The target was a CoA pyrophosphatase from Aquirufa, possibly represented by a single domain. Its binding site combined strands, helices and loops, with hydrophobic side chains lying beside exposed backbone groups and polar residues. The binder was a nanobody (VHH) of 121 residues. All structures and changes in binding came from computation, and none was measured.

Target sequence: MKEFEPFKQIYRQILQKPEIKENAKQAAVAVLWVEIDEQEPHLILIERNQYDGHHSGQMALPGGKMDPTDQDLRETAAREVLEEIGVEIDSTSLEYITEHWIHVSNYWMTAFSIRINKKLSYDLNKREINRIFEIPVSFFQDSANLQPFEVSYDGNKILSPSFVYEGNLIWGATALIMYQLFHAEDN

Starting nanobody sequence: QVQLVESGGGLVQPGGSLRLSCAASGFTFSSYAMTWVRQAPGKGPEWIATIYEDGVTNYADSTKGRFTISRDNAKNTLYLQMTSLKPEDTALYYCARLILYFLGEERIDYRGPGTQVTVSS

Co-folded model of the target and the binder:
């Protein structure tokens, strides 16, 4: 969509500067793509709880910061999924999707996906996670659900992708990853 | 010049209700997410609720179901309707404007001086 061209230009410029990634802390998130038999596939999003002095309740992909004990970012993603929602996944089965610079906190976030062919049983970390959303893939695929959302970069306002699922706003990196998976044309 | 001015605080008995208002000026109110934060004496700030420019709302667990955030963009006013008030709700309540950054981070860039809410018998 043409209204996201300023956003795409910024993204491409960031990727051309390897020093940004080299100087950033590392984080990983996972797109859990759940497809049970012939039922419609769904993705897992979480609603994060509040912390002192920080905004909470944002819808996000499960994931978090790299730990010194992680061998790689796939292990980071798998460990965080287990810690946050109690789902055990094989880190070697995670497939790279994309990466983004979360510039205010200076984290380089890598997103992975995994296909899961069984019903999940959750064990939420209630200190960090308020609830889980199982969102049909078709919701994200439908371009009528994709909306522009105004955000700030380097003192300027730009438009970025967003979605509203059952009254819950999805924006930021989470919405961007959904946009890249379902709406962006890659070369 | 960005200004945020809260009003509607006061003394109320447990179980009572109050409606706080936040008058905004000096910016395009409808284009910003707004939030309520409270701070009790000797404690750090506690996030209460946020309303985004599209009207979606989000609440802290401690006040969910008792407090309602809303906005009137025609009047440049943010509201917090509080019900079932408890002594632990005693605090200075202030509204704040949020900057929503590129990939999901939020920061307060302006806040008001606050209005005192005291819940006591």
């Amino acid at each position: 969509m043409k209204e996201f061209e300023p956003f795409k230009q910024i993204y491409r410029q960031i990727l051309q500067k390897p020093e940004i990634k080299e100087n950033a802390k590392q984080a990983a998130v996972a797109v859990l793509w759940v497809e049970i038999d012939e039922q419609e596939p769904h993705l897992i999003l979480i609603e994060r709880n509040q912390y002192d002095g920080h905004h909470s309740g944002q819808m996000a992909l499960p994931g978090g910061k790299m730990d010194p004990t992680d061998q790689d970012l796939r292990e980071t993603a798998a460990r965080e999924v287990l810690e946050e929602i109690g789902v055990e996944i094989d880190s070697t089965s995670l497939e790279y999707i994309t990466e983004h610079w979360i510039h205010v906190s200076n984290y380089w976030m890598t997103a992975f996906s995994i296909r899961i062919n069984k019903k999940l049983s959750y064990d939420l970390n209630k200190r960090e996670i308020n609830r889980i959303f199982e969102i049909p893939v078709s919701f994200f695929q439908d371009s009528a659900n994709l909306q522009p959302f105004e955000v700030s970069y380097d003192g300027n306002k730009i438009l970025s992708p967003s979605f509203v699922y059952e009254g819950n706003l999805i924006w930021g990196a989470t919405a961007l990853i959904m946009y890249q998976l379902f709406h962006a044309e890659d070369n | 010049q960005v200004q945020l001015v809260e009003s509607g605080g006061g003394l109320v008995q447990p179980g009572g209700s109050l409606r706080l208002s936040c008058a905004a000026s000096g910016f395009t109110f409808s284009s910003y997410a707004m939030t309520w934060v409270r701070q009790a004496p000797g404690k750090g700030p506690e996030w209460i609720a946020t309303i985004y420019e599209d009207g979606v709302t989000n609440y802290a667990d401690s006040t969910k179901g008792r407090f309602t955030i809303s906005r009137d963009n025609a009047k440049n006013t943010l509201y917090l309707q509080m019900t079932s008030l408890k002594p632990e709700d005693t605090a200075l309540y202030y509204c704040a404007r949020l900057i929503l950054y590129f990939l999901g981070e939020e920061r307060i860039d302006y806040r008001g001086p606050g209005t005192q809410v005291t819940v006591s018998s």

Residues were numbered sequentially along each chain, without an antibody numbering scheme. In the starting model, CDR3 residues Leu100 to Glu106 formed much of the interface, joined by Tyr52 and Asn58 of CDR2 and Trp47 of the framework. Each candidate carried one substitution in the best design so far and was compared with that design.

The first candidate carried L100M in CDR3, where Leu100 rested against target Phe149 and Trp171 and shared a backbone hydrogen bond with target Ser152. Relative to the starting design, L100M was predicted to make the nanobody a poorer binder. The variant could not be placed reliably on the target, leaving its contacts unknown. The longer, more flexible methionine may have fitted the aromatic surface less snugly than leucine.

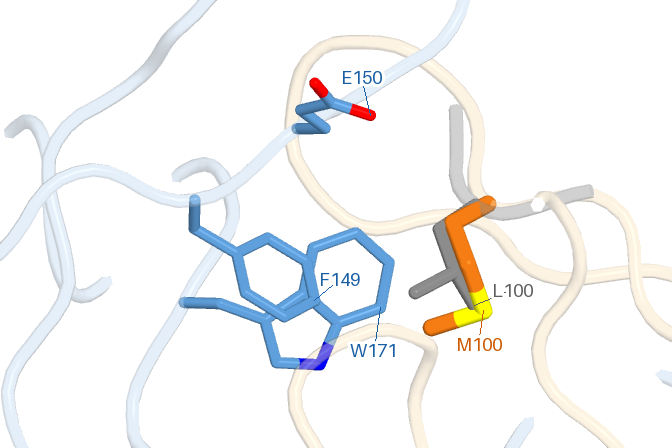
L100M is shown with target Phe149, Glu150 and Trp171, with the old side chain in gray, the new one in orange and target residues in blue. These views use one predicted model apiece and draw its polar contacts as dashes; the text follows the consensus of the predictions, so the two can differ.

In CDR2, Y52V replaced a tyrosine that lay against target Leu169. The substitution seemed to diminish predicted affinity greatly. No dependable binding geometry emerged, but valine is much shorter than tyrosine and plausibly could not reach the surface that the ring had covered.

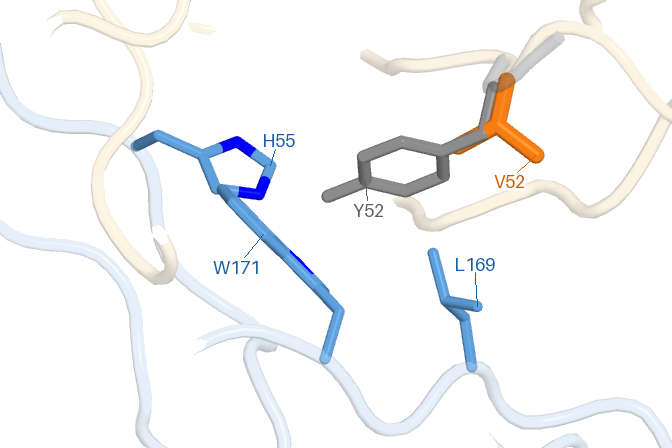
Y52V is overlaid on the earlier design's pose, beside target His55, Leu169 and Trp171.

Binder Leu103 sat among target His100, Ile102, Ala173 and Leu176, with its backbone hydrogen-bonded to that of Ala173. Introduced into the starting design, L103N loosened modelled binding. The position of this variant on the target was uncertain. Asparagine is close to leucine in size, so the likely cost was placing a polar amide in a largely hydrophobic pocket.

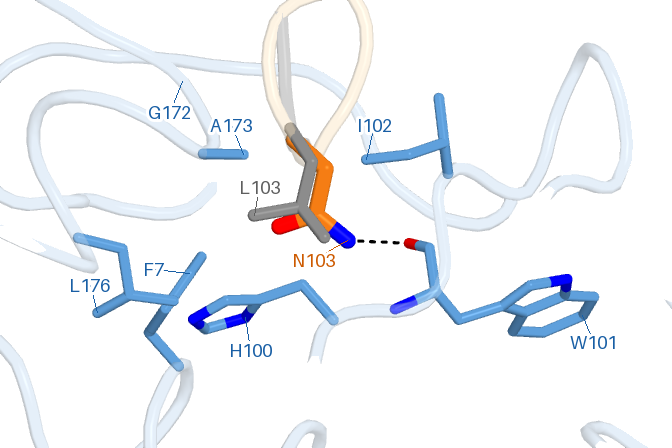
L103N is shown among target Phe7, His100, Ile102, Ala173 and Leu176.

The next substitution, Y101L, removed a CDR3 ring that contacted target His103, Val104 and Ser152. The nanobody bearing it was expected to stick to the target far less well than the starting design. The modelled complex was too uncertain to assign new contacts, although a flat ring may have suited this surface better than a branched aliphatic group.

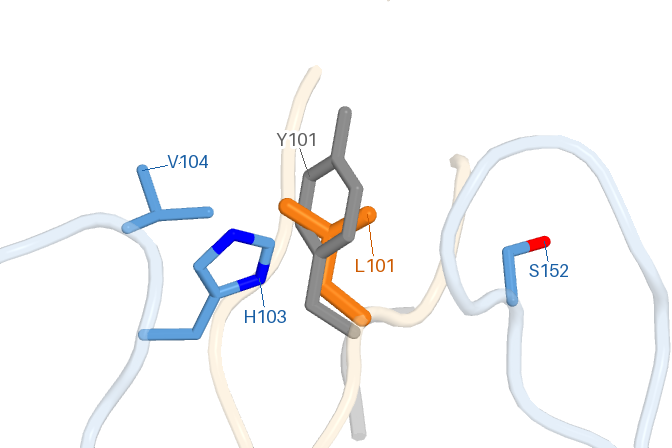
Y101L is shown with target His103, Val104 and Ser152.

F102T altered the neighbouring CDR3 residue, Phe102, which touched target Phe7, Ile10, Tyr153 and Ile158 and made a backbone hydrogen bond with Ser152. This variant was computed to be a far worse binder than the starting design. It had no reliable placement on the target. Threonine was probably too small and too polar for such a hydrophobic pocket.

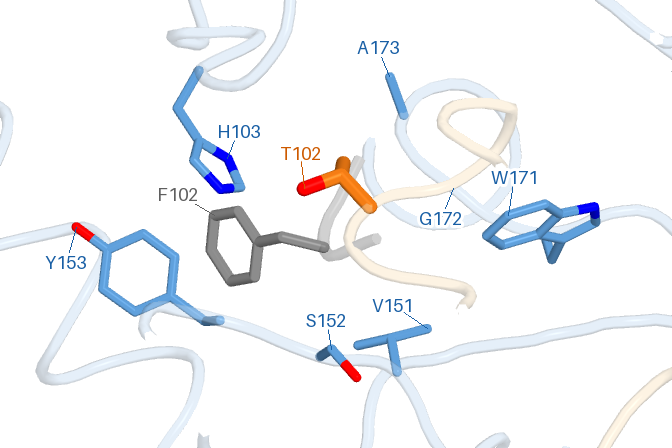
F102T is overlaid on the earlier design's pose, near target His103, Val151, Ser152, Tyr153 and Trp171.

F102L exchanged the same phenylalanine, in the same hydrophobic pocket, for leucine. Relative to the starting design, it made the nanobody a far better predicted binder, and this candidate became the best design so far. Leu102 kept the bond to target Ser152 and the contacts with Phe7, Tyr153 and Ile158, while giving up Ile10 and gaining Val151 and Leu176. Leucine apparently matched the shape of the pocket better than the rigid ring, while retaining the nonpolar bulk that threonine lacked.

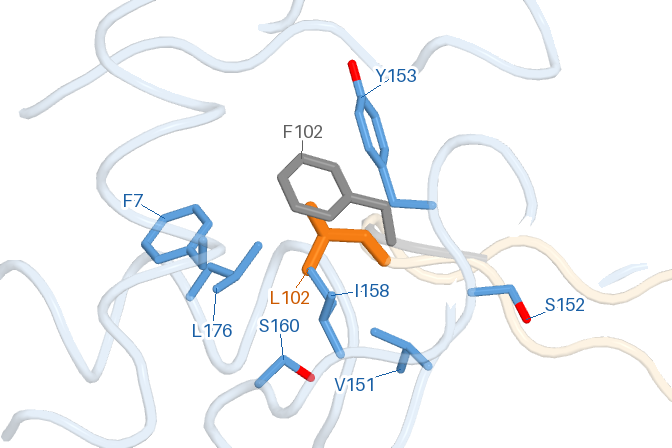
F102L is shown among target Phe7, Val151, Tyr153, Ile158 and Leu176.

With Leu102 in place, E53D shortened an acidic CDR2 residue that lay close to the likewise negative target Glu150. The substitution seemed to leave predicted affinity about the same and was not retained. Asp53 remained near Glu150, so any repulsion presumably persisted. Elsewhere, binder Trp47 gained contact with target Gly53, and binder Tyr52 and Glu106 formed hydrogen bonds to target Ser56, without evident net benefit.

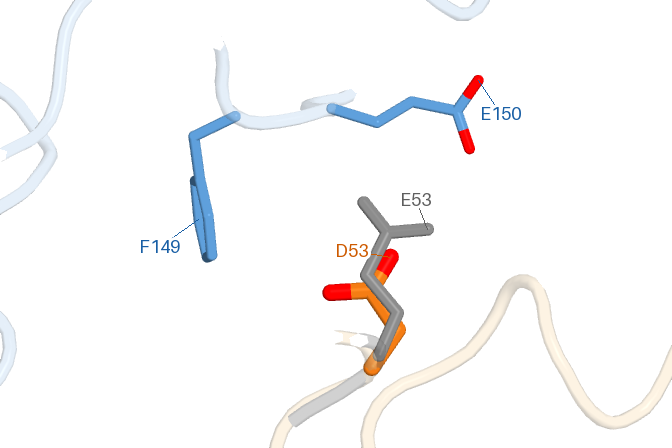
E53D is shown with target Phe149 and Glu150.

E53Q replaced the same glutamate beside target Glu150 with a neutral amide of similar length. Built into the best design so far, it tightened modelled binding and was carried forward with F102L. Gln53 lay against target Phe149 and formed a hydrogen bond to the backbone of Glu150. Together with the aspartate result, this suggested that the gain came from exchanging a repelling charge for a hydrogen-bond donor.

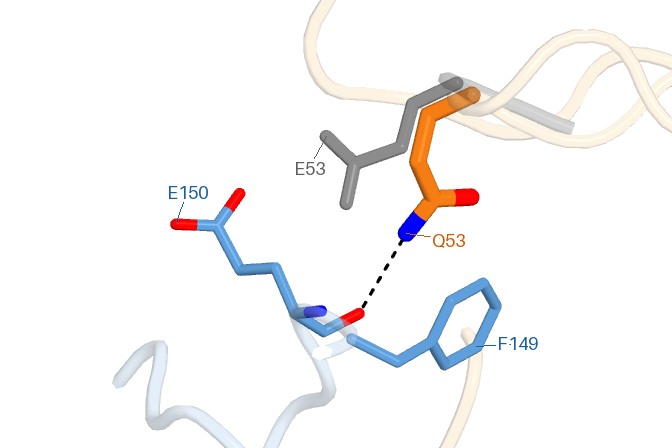
E53Q is shown with target Phe149 and Glu150.

L100V shortened the CDR3 leucine that rested on target Phe149 and Trp171. The nanobody bearing it was predicted to hold the target less well than the best design so far. Val100 preserved the backbone bond to target Ser152 and the contact with Trp171, but touched Val151 in place of Phe149. As with methionine, hydrophobicity alone seemed insufficient, and here the shorter reach may have contributed.

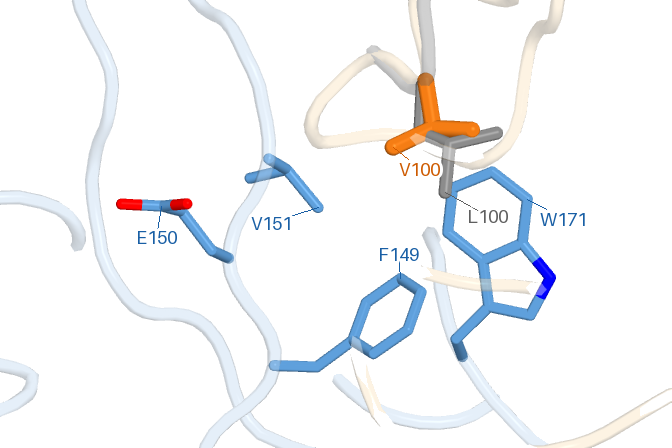
L100V is shown with target Phe149, Glu150, Val151 and Trp171.

In CDR2, V56N put a polar residue where valine had contacted target Val164 and Leu169. The variant was computed to be about as good a binder as the best design so far, and Val56 was kept. Asn56 touched only Leu169, while new contacts linked binder Tyr52 to target Trp171, and binder Gly104 and Glu105 to target His55. These may have offset the lost contact, or that contact may have mattered little.

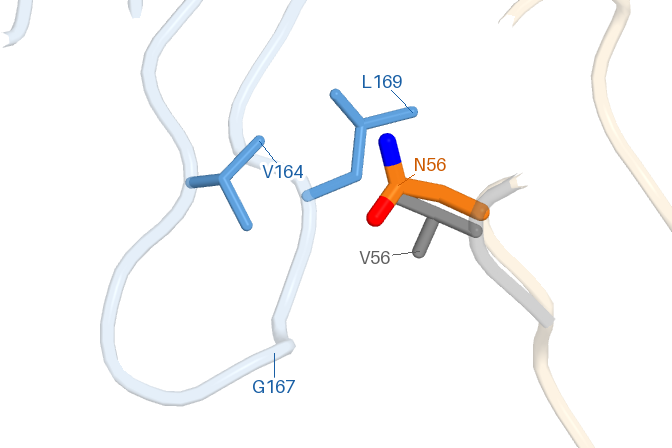
V56N is shown with target Val164, Gly167 and Leu169.

L102I changed the branching of the CDR3 leucine surrounded by target Phe7, Val151, Tyr153, Ile158 and Leu176. Compared with the best design so far, it was predicted to yield a poorer binder. Ile102 no longer reached Leu176, although it kept the other contacts and the backbone bond to target Ser152. Because the two residues are isomers, the result pointed to a pocket that discriminated by shape.

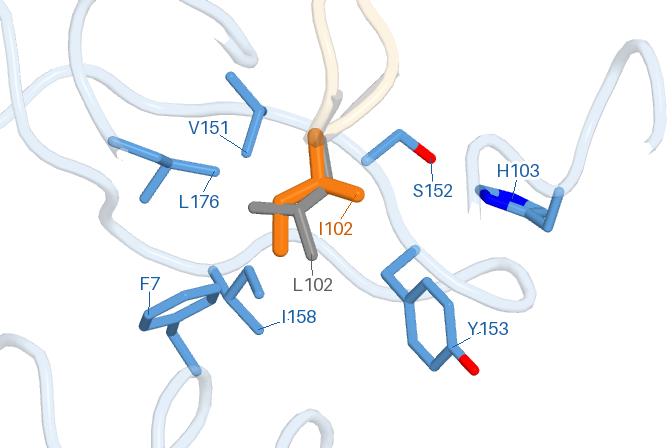
L102I is shown among target Phe7, Val151, Tyr153, Ile158 and Leu176.

L100I made the same exchange at the leucine lying against target Phe149 and Trp171. It appeared to reduce computed affinity sharply. Ile100 kept both contacts and the bond to target Ser152, and added Val151, while binder Val56 lost contact with target Val164. These small changes did not account for so large an effect. Branching next to the backbone, shared with valine, may have been awkward at this position.

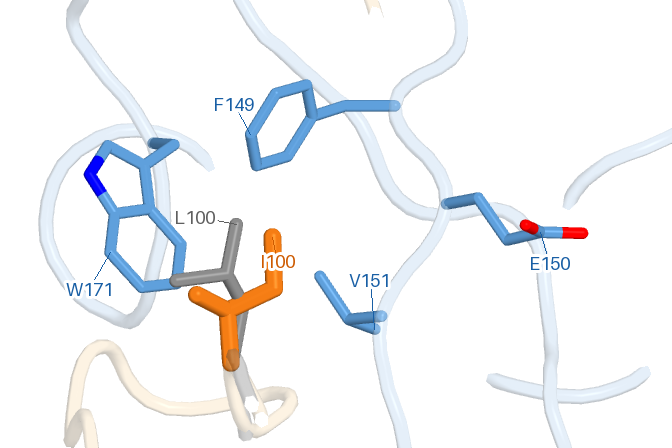
L100I is shown with target Phe149, Glu150, Val151 and Trp171.

E105R reversed the charge of a CDR3 glutamate that touched target Ile102, Val104 and Ser105, forming hydrogen bonds to the backbone of the latter two and to the Ser105 side chain. Placed in the best design so far, it greatly loosened predicted binding. Arg105 retained the Ile102 contact and a bond to Ser105 but lost the bonds to the target backbone, and binder Leu102 parted from target Leu176. A carboxylate can accept hydrogen bonds from backbone amides, whereas the arginine side chain is a donor, which probably explained the loss.

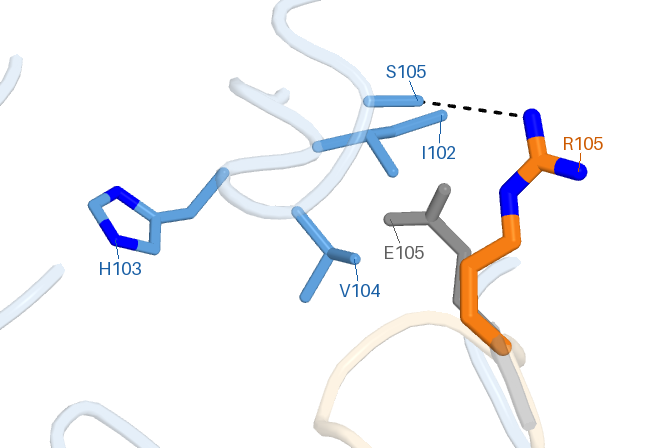
E105R is shown with target Ile102, His103, Val104 and Ser105.

D54N neutralized a CDR2 aspartate that only grazed target Phe149, Val164 and Leu169. The nanobody bearing it was expected to stick to the target better than the best design so far, and it took that design's place. Asn54 settled against Phe149, and binder Trp47 gained a backbone hydrogen bond with target Gly53, although binder Asn58 lost its bond to the backbone of target Ser56. A neutral amide was probably easier than a charged group to accommodate beside this hydrophobic patch.

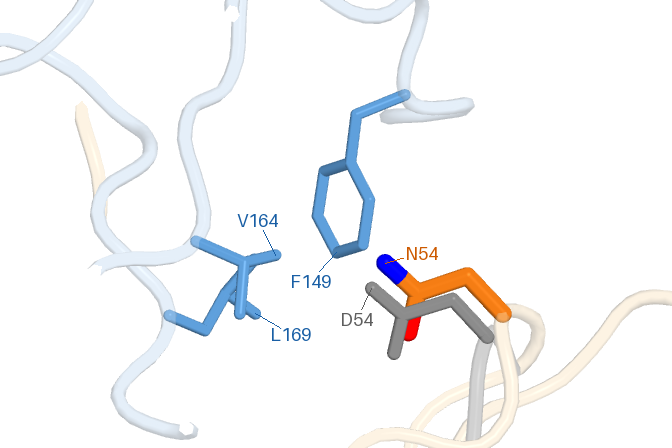
D54N is shown with target Phe149, Val164 and Leu169.

Y101V was made in this updated design, in which Tyr101 leaned on target Val104. The variant was a worse predicted binder than the best design so far. Val101 made only glancing contact with the target. Binder Trp47 also lost its bond to target Gly53, and binder Asn54 and Leu103 lost contact with target Phe149 and His100, respectively. In line with the leucine result, the ring may have helped to seat the wider interface.

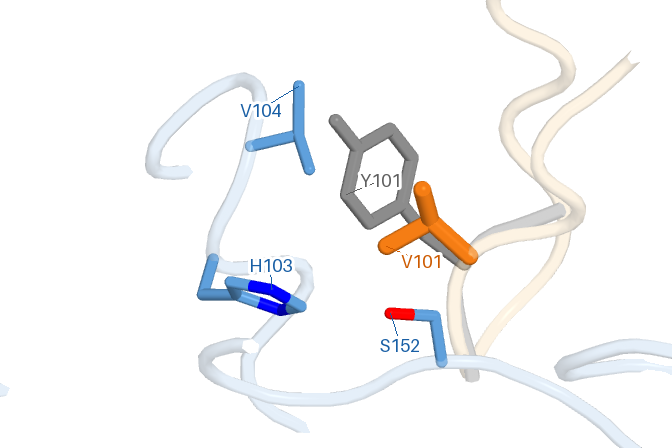
Y101V is shown with target His103, Val104 and Ser152.

Y101F removed only the hydroxyl from the same tyrosine beside target Val104. Relative to the best design so far, it gave a roughly equivalent binder in the prediction, and Tyr101 was kept. Phe101 maintained the Val104 contact, although binder Tyr52 lost a hydrogen bond to target Ser56. Set against leucine and valine, this result implied that the aromatic ring mattered and the hydroxyl was largely dispensable.

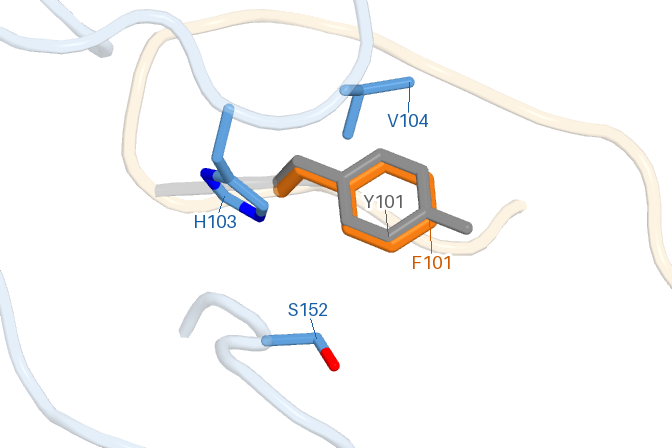
Y101F is shown with target His103, Val104 and Ser152.

L100Y introduced an aromatic ring where leucine met target Phe149 and Trp171. The substitution seemed to lower modelled affinity severely and was not retained. Tyr100 kept those contacts and the backbone bond to target Ser152, and binder Leu103 gained contact with target Phe7. However, binder Tyr52 and Glu105 lost hydrogen bonds to target Ser56 and Val104, respectively, and binder Asn54 drew away from Phe149. The bulkier ring may have displaced other parts of the interface, consistent with a position that required the shape of leucine.

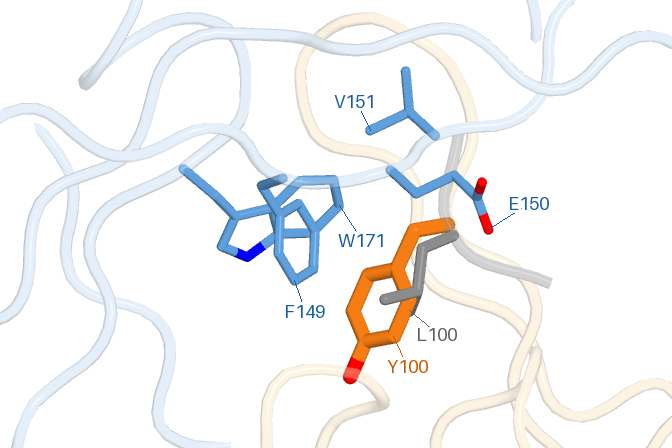
L100Y is shown with target Phe149, Glu150, Val151 and Trp171.

The best design overall combined E53Q, D54N and F102L. It was predicted to bind far better than the starting design, and its interface was modelled with confidence.

Final nanobody sequence: QVQLVESGGGLVQPGGSLRLSCAASGFTFSSYAMTWVRQAPGKGPEWIATIYQNGVTNYADSTKGRFTISRDNAKNTLYLQMTSLKPEDTALYYCARLILYLLGEERIDYRGPGTQVTVSS

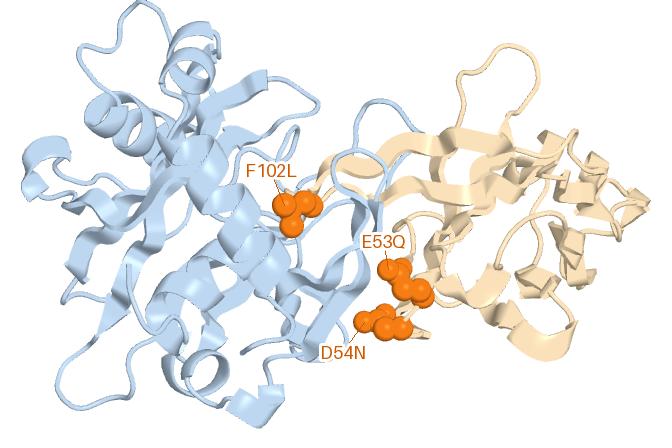
The final complex is shown with the target in pale blue, the binder in pale orange and the side chains changed by E53Q, D54N and F102L as orange spheres.

Taken together, the predictions favored a binder whose CDR3 formed backbone hydrogen bonds with target Ser152 and Ala173 and presented hydrophobic side chains of specific shapes. Leucine was preferred at binder position 100, against target Phe149 and Trp171; at 102, in the pocket lined by target Phe7, Val151, Tyr153, Ile158 and Leu176; and at 103, beside target His100, Ile102 and Ala173. Binder position 101 called for an aromatic ring, either tyrosine or phenylalanine, and position 105 for a glutamate able to bond to the target loop at Val104 and Ser105.

In CDR2, the predictions favored tyrosine at 52 and neutral amides at 53 and 54, near target Phe149 and Glu150, while position 56 accepted valine or asparagine. The choices to avoid in the binder were acidic residues at 53 and 54, aliphatic replacements for the rings at 52 and 101, small polar residues at 102 and 103, and arginine at 105. Even conservative replacements for leucine at 100 and 102 weakened predicted binding, suggesting that this target selected for side-chain shape as well as hydrophobicity.